# Fitting a minibinder to a Dermacoccaceae antitoxin

The binder covers an acid-rich surface of helices and loops, with two tyrosines and a small basic patch. This surface belongs to the antitoxin of a Dermacoccaceae toxin-antitoxin system.

Target sequence: MTDQTGKPNDSEQDAATDAAQNVVDDVTSYEYSGDKDRIEHKLDEGLDQAGVELDSAEKKRVAQDIDALKDDEGAGTPDVERARPKE

The starting binder, 78 residues in four helices: SSKEARKALRKLRLMQKSPEIKKLDEKVKRLVKELGISEKERDKMNKMINIKATNLLYKRGLITKEEYEILIKRILAQ

This is the structural model for those sequences.
Amino acid sequence: MTDQTGKPNDSEQDAATDAAQNVVDDVTSYEYSGDKDRIEHKLDEGLDQAGVELDSAEKKRVAQDIDALKDDEGAGTPDVERARPKE
Amino acid sequence: SSKEARKALRKLRLMQKSPEIKKLDEKVKRLVKELGISEKERDKMNKMINIKATNLLYKRGLITKEEYEILIKRILAQ
């Protein structure tokens, strides 16, 4: 549900960001050994199933960070900065 | 509870770097390459490996029962 500008309000954006974070956490943990193509597919699939979306630039960053965890044992799960409900 | 889930998932990711879990993961990768198993079958094998990793975490006292239940529920929902 969006306001008259077509943009989600703060509560809707916060809920979408939490949902997207859950997807990222799952993909990071379950697809650790997957190549980048599989990571991107699972990320797209999970975001779609959760009814949320990320800006293209943020999605690319998150996918790259997940893939990079293979080489950085100290890195944490990528954080979602901002997501929104799908229209 | 989202923060608890994130904490538990991080522990699972770290267990996946253990020799025991890496060996299983390498076996699955070889099966995918050599036998051309479907993505659906690969998903099933990864789920089984993640359940084993979660069981090891619990057996070794590295996660609580609550964390165990969170991880199993999320793995089975995949």
């Amino acid at each position: 549900m969006t306001d008259q500008t077509g943009k989600p309000n703060d509560s809707e954006q916060d809920a979408a960001t939490d949902a997207a974070q859950n997807v990222v956490d799952d993909v990071t943990s379950y697809e650790y050994s997957g190549d980048k193509d599989r990571i991107e597919h699972k990320l797209d699939e999970g975001l779609d199933q959760a009814g949320v979306e990320l800006d293209s630039a943020e999605k690319k960053r998150v996918a790259q960070d997940i893939d990079a965890l293979k080489d950085d044992e100290g890195a944490g799960t990528p954080d979602v900065e901002r997501a929104r409900p799908k229209e | 509870s989202s923060k608890e889930a994130r904490k538990a998932l991080r522990k699972l990711r770290l267990m996946q770097k253990s020799p025991e879990i890496k060996k299983l993961d390498e076996k699955v990768k070889r099966l995918v390459k050599e036998l051309g198993i479907s993505e659906k079958e690969r998903d099933k094998m990864n789920k089984m490996i993640n359940i084993k990793a979660t069981n090891l975490l619990y057996k070794r006292g590295l996660i609580t029962k609550e964390e165990y239940e969170i991880l199993i529920k999320r793995i089975l929902a995949q």

Every structure and binding verdict here is predicted rather than measured. Each step applies mutations to the current lead, the best binder so far.

## Step 1

Q: What does Q16H+L71F do to the starting design?

A: Computed binding goes up, and this becomes the current lead. In helix 1, His16 still rests against target Tyr32 but lacks the glutamine's hydrogen bond to the target Ser29 backbone. In helix 4, Phe71 only grazes target Tyr30, as the leucine does. Neither contact explains the gain, though binder Arg74 now leans on that tyrosine too.

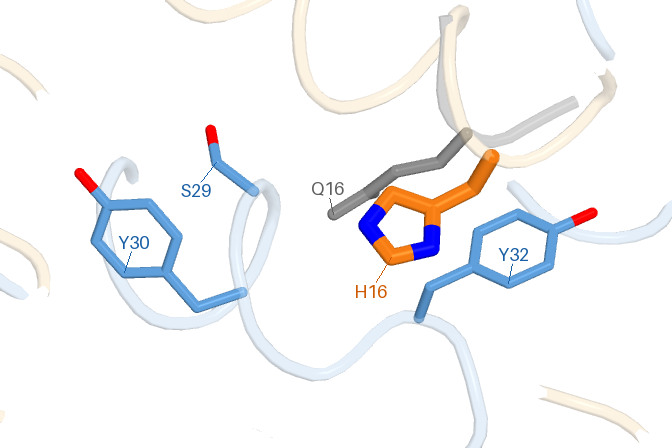
Q16H beside target Ser29, Tyr30 and Tyr32, with the old side chain gray, the new one orange and target residues blue. Only one of the repeated predictions is pictured each time, with dashes for its possible hydrogen bonds; the text follows the consensus of the predictions, so the two can differ.

## Step 2

Q: How does D25S+E39D+R74E fare?

A: It is inferior by the score and is dropped. Binder Ser25 gains a hydrogen bond to target Ser33, but the shorter Asp39 loses the salt bridge to target Arg38, and reversing the charge at 74 removes the one to target Asp26. The broken charge pairs probably outweigh the new contacts.

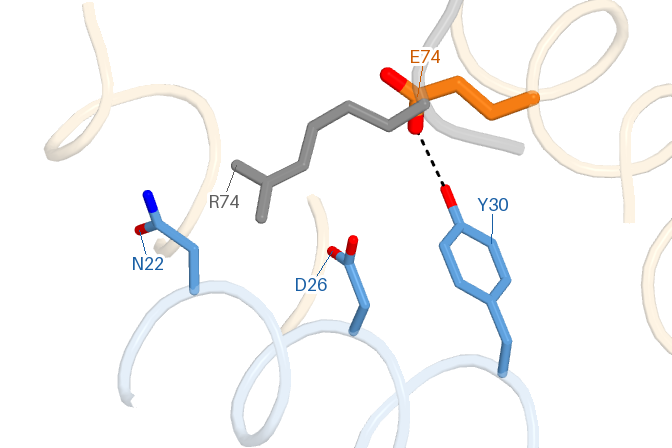
R74E with target Asn22, Asp26 and Tyr30.

## Step 3

Q: What comes of H16Q+K29E+R42Y?

A: Computed binding goes down sharply, and no reliable pose emerges. In the current lead, Lys29 and Arg42 both touch target Ser33. Removing two positive charges may also weaken attraction to this acidic target, but no single mutation can be blamed.

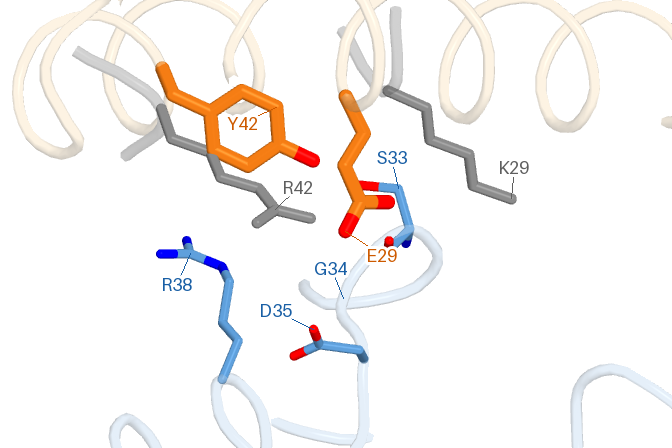
R42Y and K29E laid onto the earlier pose, near target Ser33, Asp35 and Arg38.

## Step 4

Q: What is the effect of L9Q+H16M+N50W?

A: It is computed to be strongly unfavorable, leaving the binder's placement uncertain. The current lead has Leu9 and, from helix 3, Asn50 against target Tyr30. A polar glutamine and a bulky tryptophan could each disturb that fit, while Met16 replaces a ring lying against target Tyr32.

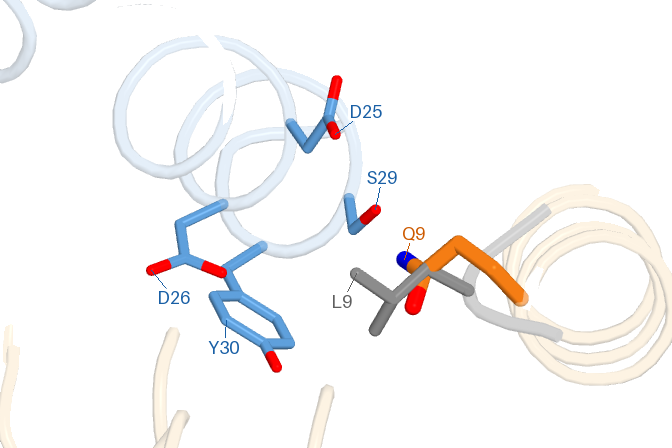
L9Q overlaid on the earlier pose, with target Asp25, Ser29 and Tyr30.

## Step 5

Q: How does L9R+K29L+R42Q compare?

A: It is far inferior by the score, again without a trustworthy complex. Binder Leu9, which lies against target Ser29 and Tyr30, becomes long and charged, and two side chains that meet target Ser33 change as well. Lost nonpolar packing is one plausible cause.

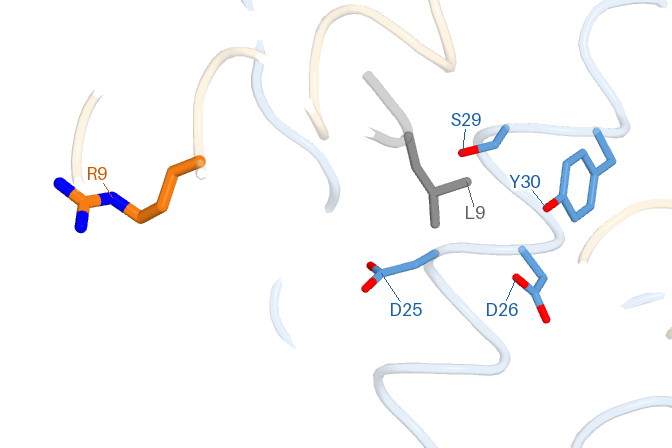
L9R placed on the earlier pose, beside target Asp26, Ser29 and Tyr30.

## Step 6

Q: What happens with K17R+N50H?

A: Computed binding goes down, so the current lead stands. Arg17 gives up the lysine's contacts with target Tyr32 and bonds to the backbone of target Leu69 instead of Lys70. His50 keeps the asparagine's contacts with target Tyr30, although binder Leu9 and Arg74 slip off that ring.

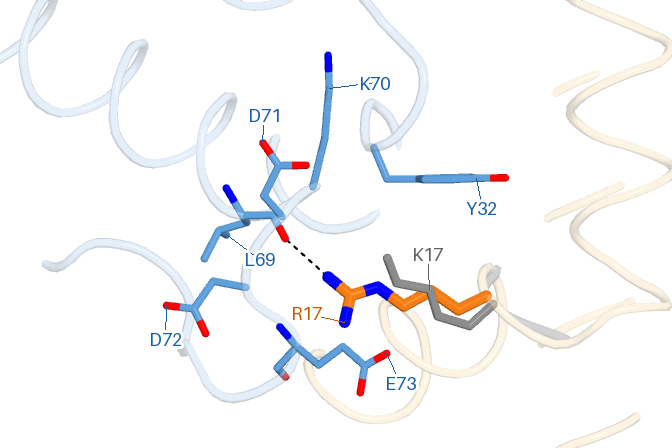
K17R among target Tyr32, Leu69, Lys70 and Glu73.

## Step 7

Q: And K17R+M48E?

A: It is about level by the score and is not kept. Arg17 again leaves target Tyr32, but now forms a salt bridge with target Glu73, which may compensate. Binder position 48, in helix 3, has no lasting target contact as either residue.

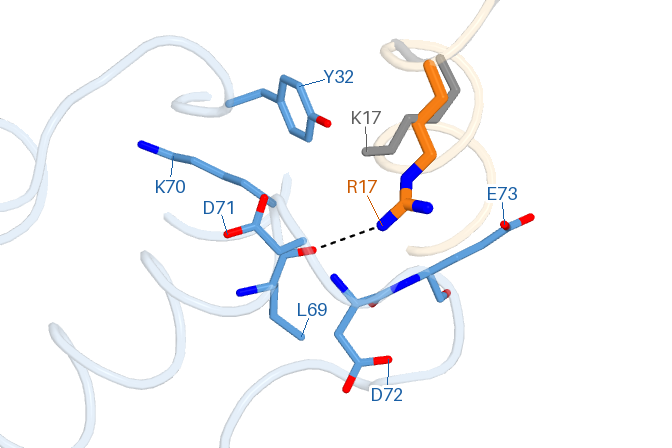
K17R with target Tyr32, Leu69 and Glu73.

## Step 8

Q: What does M48E+N50H+R74K bring?

A: It is computed to be favorable, and all three mutations join His16 and Phe71 in the current lead. Lys74 preserves the salt bridge to target Asp26, His50 holds target Tyr30 as the asparagine does, and Glu48 stays off the interface. The gain may arise in helix 1, where binder Arg10 now pairs with target Glu73 and binder Arg13 reaches target Thr28 and Tyr32.

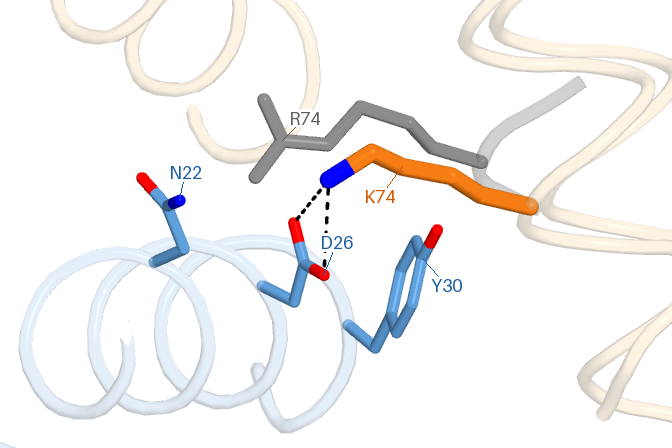
R74K near target Asn22, Asp26 and Tyr30.

## Step 9

Q: How does the current lead respond to M15A+F71L+K74R?

A: The variant is inferior by the score. Arg74 keeps the bridge to target Asp26, Leu71 loses a faint touch on target Tyr30, and position 15 has no stable contact before or after. The cost may be indirect, since binder Arg10 loses its bonds to target Glu73.

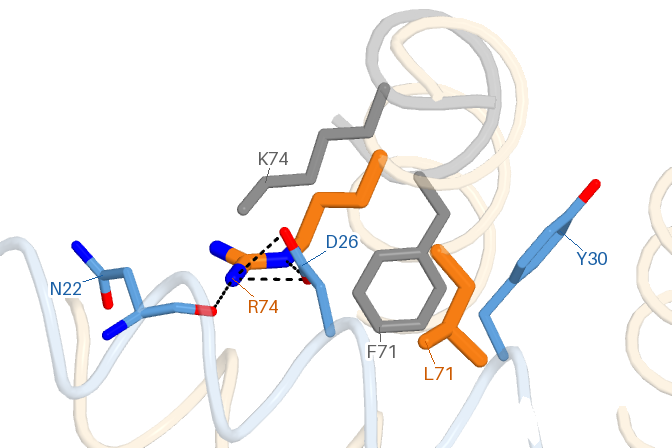
K74R and F71L with target Asn22, Asp26 and Tyr30.

## Step 10

Q: What about two lysine-to-arginine swaps, K17R+K74R?

A: Computed binding goes down steeply. Arg17 and Arg74 form salt bridges with target Glu73 and Asp26 respectively, so their own contacts do not explain it. However, binder Arg13 lets go of target Thr28 and Tyr32, suggesting that even charge-preserving swaps can unsettle nearby residues.

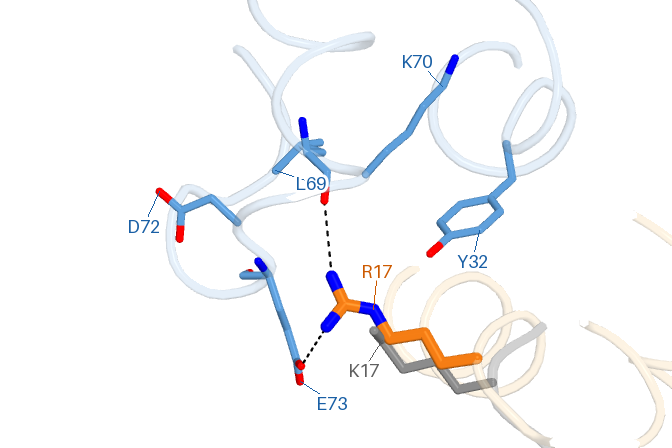
K17R beside target Tyr32, Leu69 and Glu73.

## Step 11

Q: Where does M15A+K17R+K74R land?

A: It is far inferior by the score. Arg74 adds a hydrogen bond to target Asn22, Arg17 stays against target Glu73, and Ala15 has no steady partner. Binder Arg10 and Leu14 both lose contacts with that glutamate, which may matter more than the added bond.

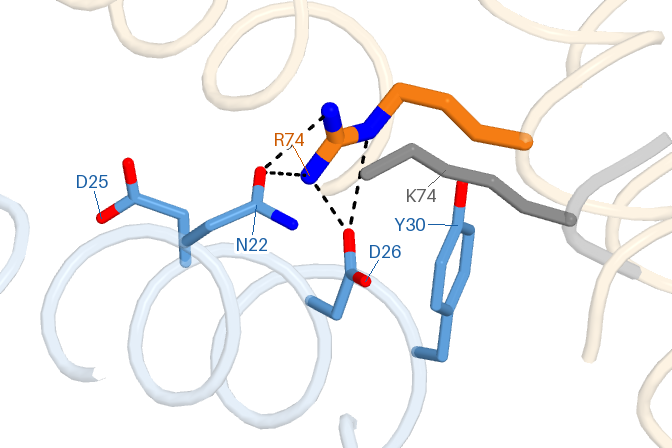
K74R with target Asn22, Asp25, Asp26 and Tyr30.

## Step 12

Q: What does M15A+F71L do?

A: It is computed to be very unfavorable. Neither new side chain holds the target, and binder Arg10 again loses its bonds to target Glu73. Step 9 differs only by including K74R and falls less, hinting that arginine at 74 helps in this setting.

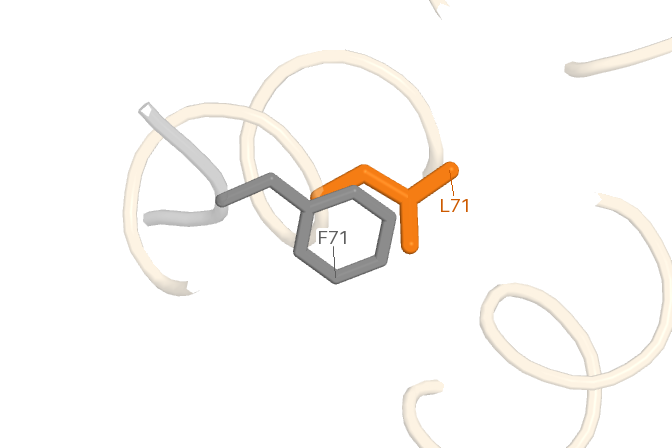
F71L, with no target residue near enough to be drawn.

## Step 13

Q: How does M15A+K17R turn out?

A: Computed binding goes down a long way. Arg17 only brushes target Glu73, and binder Arg10 loses its salt bridge there. Every variant with Ala15 shares that loss, so Met15 may help position helix 1, although M15A is never tested alone.

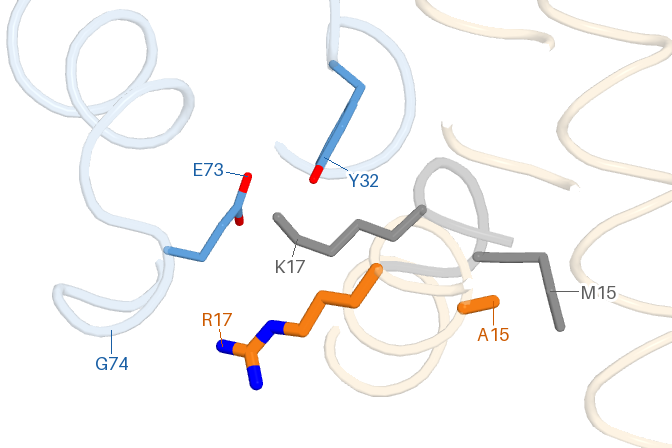
K17R and M15A with target Tyr32, Glu73 and Gly74.

## Step 14

Q: What follows from L14K+L35K+R42Y?

A: The result is far inferior by the score. Tyr42 removes a like-charge pairing with target Arg38 and adds contacts with target Glu31, Ser33 and Gly34. Yet Lys14 scarcely reaches target Glu73, where the leucine rests, and binder Arg10 loses its bonds there. Position 35 remains off the interface. Losses along helix 1 seem to outweigh the tyrosine's gains.

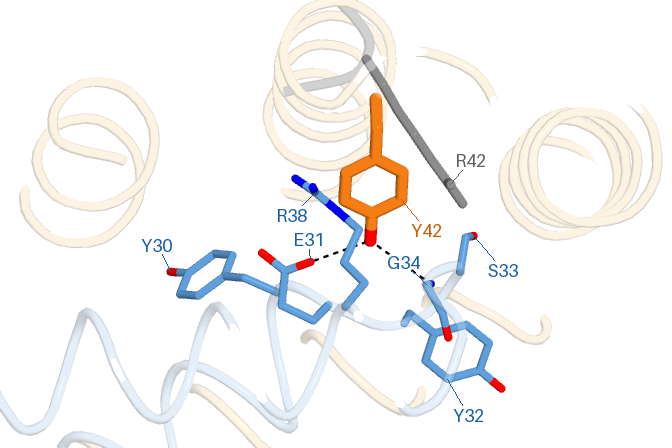
R42Y among target Glu31, Ser33, Gly34 and Arg38.

## Step 15

Q: What is the verdict on H16Q+F71L+K74R?

A: Computed binding goes up greatly, making this the current lead. All three mutations restore starting residues, now alongside Glu48 and His50. Gln16 keeps the histidine's packing against target Tyr32 and adds hydrogen bonds to that residue and the target Ser29 backbone. Arg74 bridges to target Asp26 and also bonds to the target Asn22 backbone, while Leu71 makes no lasting contact. Binder Leu9 returns to target Tyr30.

The step 9 variant differs only in having Ala15 and His16, so Met15, Gln16 or both appear important here.

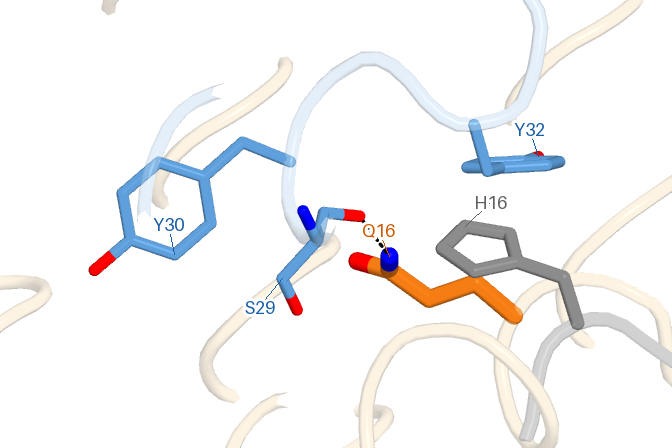
H16Q beside target Ser29, Tyr30 and Tyr32.

## Step 16

Q: How does K17Y+I21L perform?

A: It is computed to be strongly unfavorable. Tyr17 bonds to the target Leu69 backbone but loses the lysine's packing against target Tyr32 and its salt bridge to target Glu73. Binder Arg10 leaves that glutamate too. Position 21 only skims the target either way, making the lost charge at 17 the likelier cause.

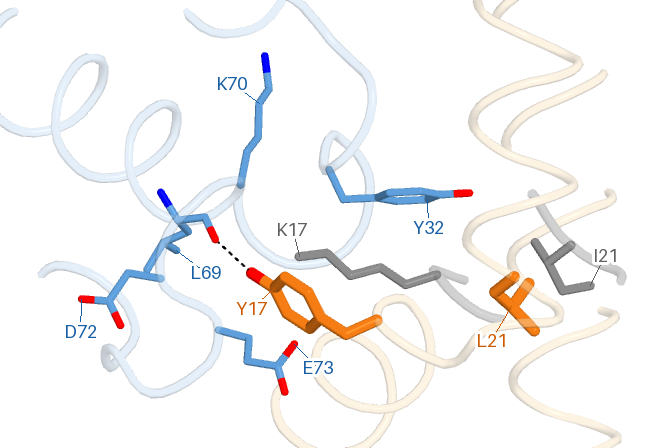
K17Y and I21L with target Tyr32, Leu69 and Glu73.

## Step 17

Q: What results from R13K+E39S+R74K?

A: It is far inferior by the score, with no dependable pose. In the current lead, Arg13 touches target Thr28, Ser29, Tyr32, Leu69 and Glu73, a network that lysine may not sustain without arginine's broad, flat tip. Ser39 also lacks the charge that pairs with target Arg38. Lys74 is tolerated in step 8, so it is less suspect.

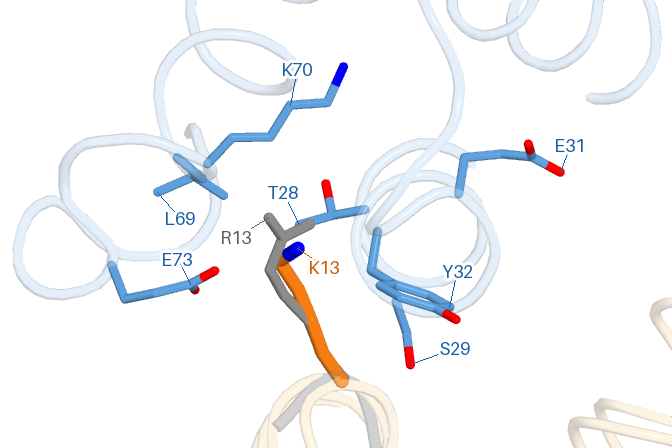
R13K laid onto the earlier pose, among target Thr28, Ser29, Tyr32, Leu69 and Glu73.

## Step 18

Q: What about R13F+K17S+R74A?

A: Computed binding goes down heavily, and the complex cannot be modelled with confidence. The mutations remove three positive side chains, two paired with target Glu73 and one with target Asp26. Losing those salt bridges together is a likely explanation.

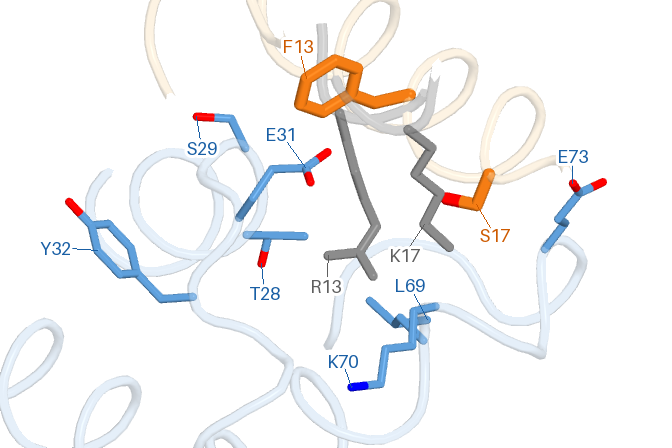
R13F and K17S with target Ser29, Tyr32, Leu69 and Glu73.

## Step 19

Q: How does R6N+Q78V fare?

A: It is computed to be highly unfavorable and yields no convincing pose. Binder Arg6 bridges target Asp25 and Asp79, which a short, neutral asparagine is unlikely to match. Val78 replaces the terminal glutamine resting on target Tyr30, so either mutation could contribute.

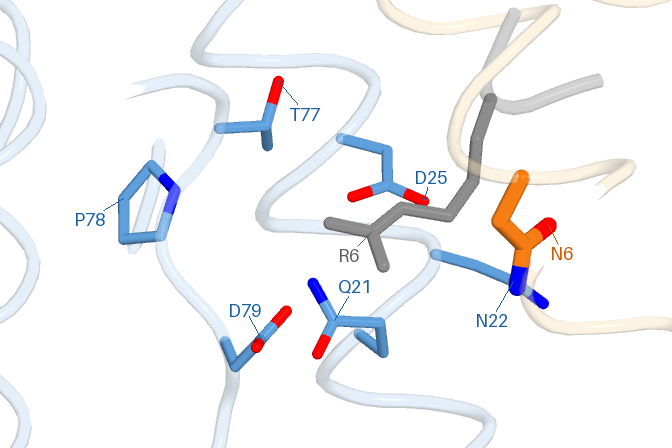
R6N overlaid on the earlier pose, near target Gln21, Asp25 and Asp79.

## The final design

The overall best is the design from step 15: SSKEARKALRKLRLMQKSPEIKKLDEKVKRLVKELGISEKERDKMNKEIHIKATNLLYKRGLITKEEYEILIKRILAQ

It is far superior to the start by the score, yet differs only by M48E+N50H. His50 lies against target Tyr30, as the original asparagine does, and Glu48 has no steady target contact, so these contacts do not explain the gain. Neither mutation is tested alone. A clearer change appears in helix 1, where binder Arg10, Arg13 and Lys17 now all form salt bridges with target Glu73.

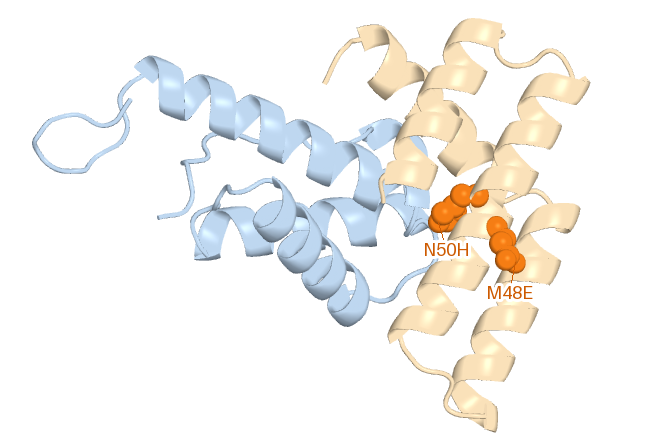
The whole final complex, with the target pale blue, the binder pale orange and the side chains from M48E+N50H as orange spheres.

## What this target wants from a binder

The predictions favor a positively charged face on helix 1: Arg6 for target Asp25 and Asp79, and Arg10, Arg13 and Lys17 around target Glu73, with binder Leu14 packed alongside. Binder position 74 suits a positive residue facing target Asp26, with arginine in the best design. The target's basic patch, Arg38 and Lys42, calls for the opposite charge, supplied by binder Glu39 and Asp43.

They also favor covering both tyrosines. Binder Leu9, Leu12, His50, Ile75 and Gln78 surround target Tyr30, while binder Gln16, Asp25 and Lys29 provide hydrogen bonds along the target stretch from Ser29 to Ser33.

Since mutations always come in groups, the cautions are inferences. The predictions disfavor removing salt-bridging charges, placing polar residues at binder position 9, and trimming binder Met15 to alanine. No variant replacing binder Lys17 comes out ahead, and extra contacts elsewhere do not appear to repay a loosened hold on target Glu73.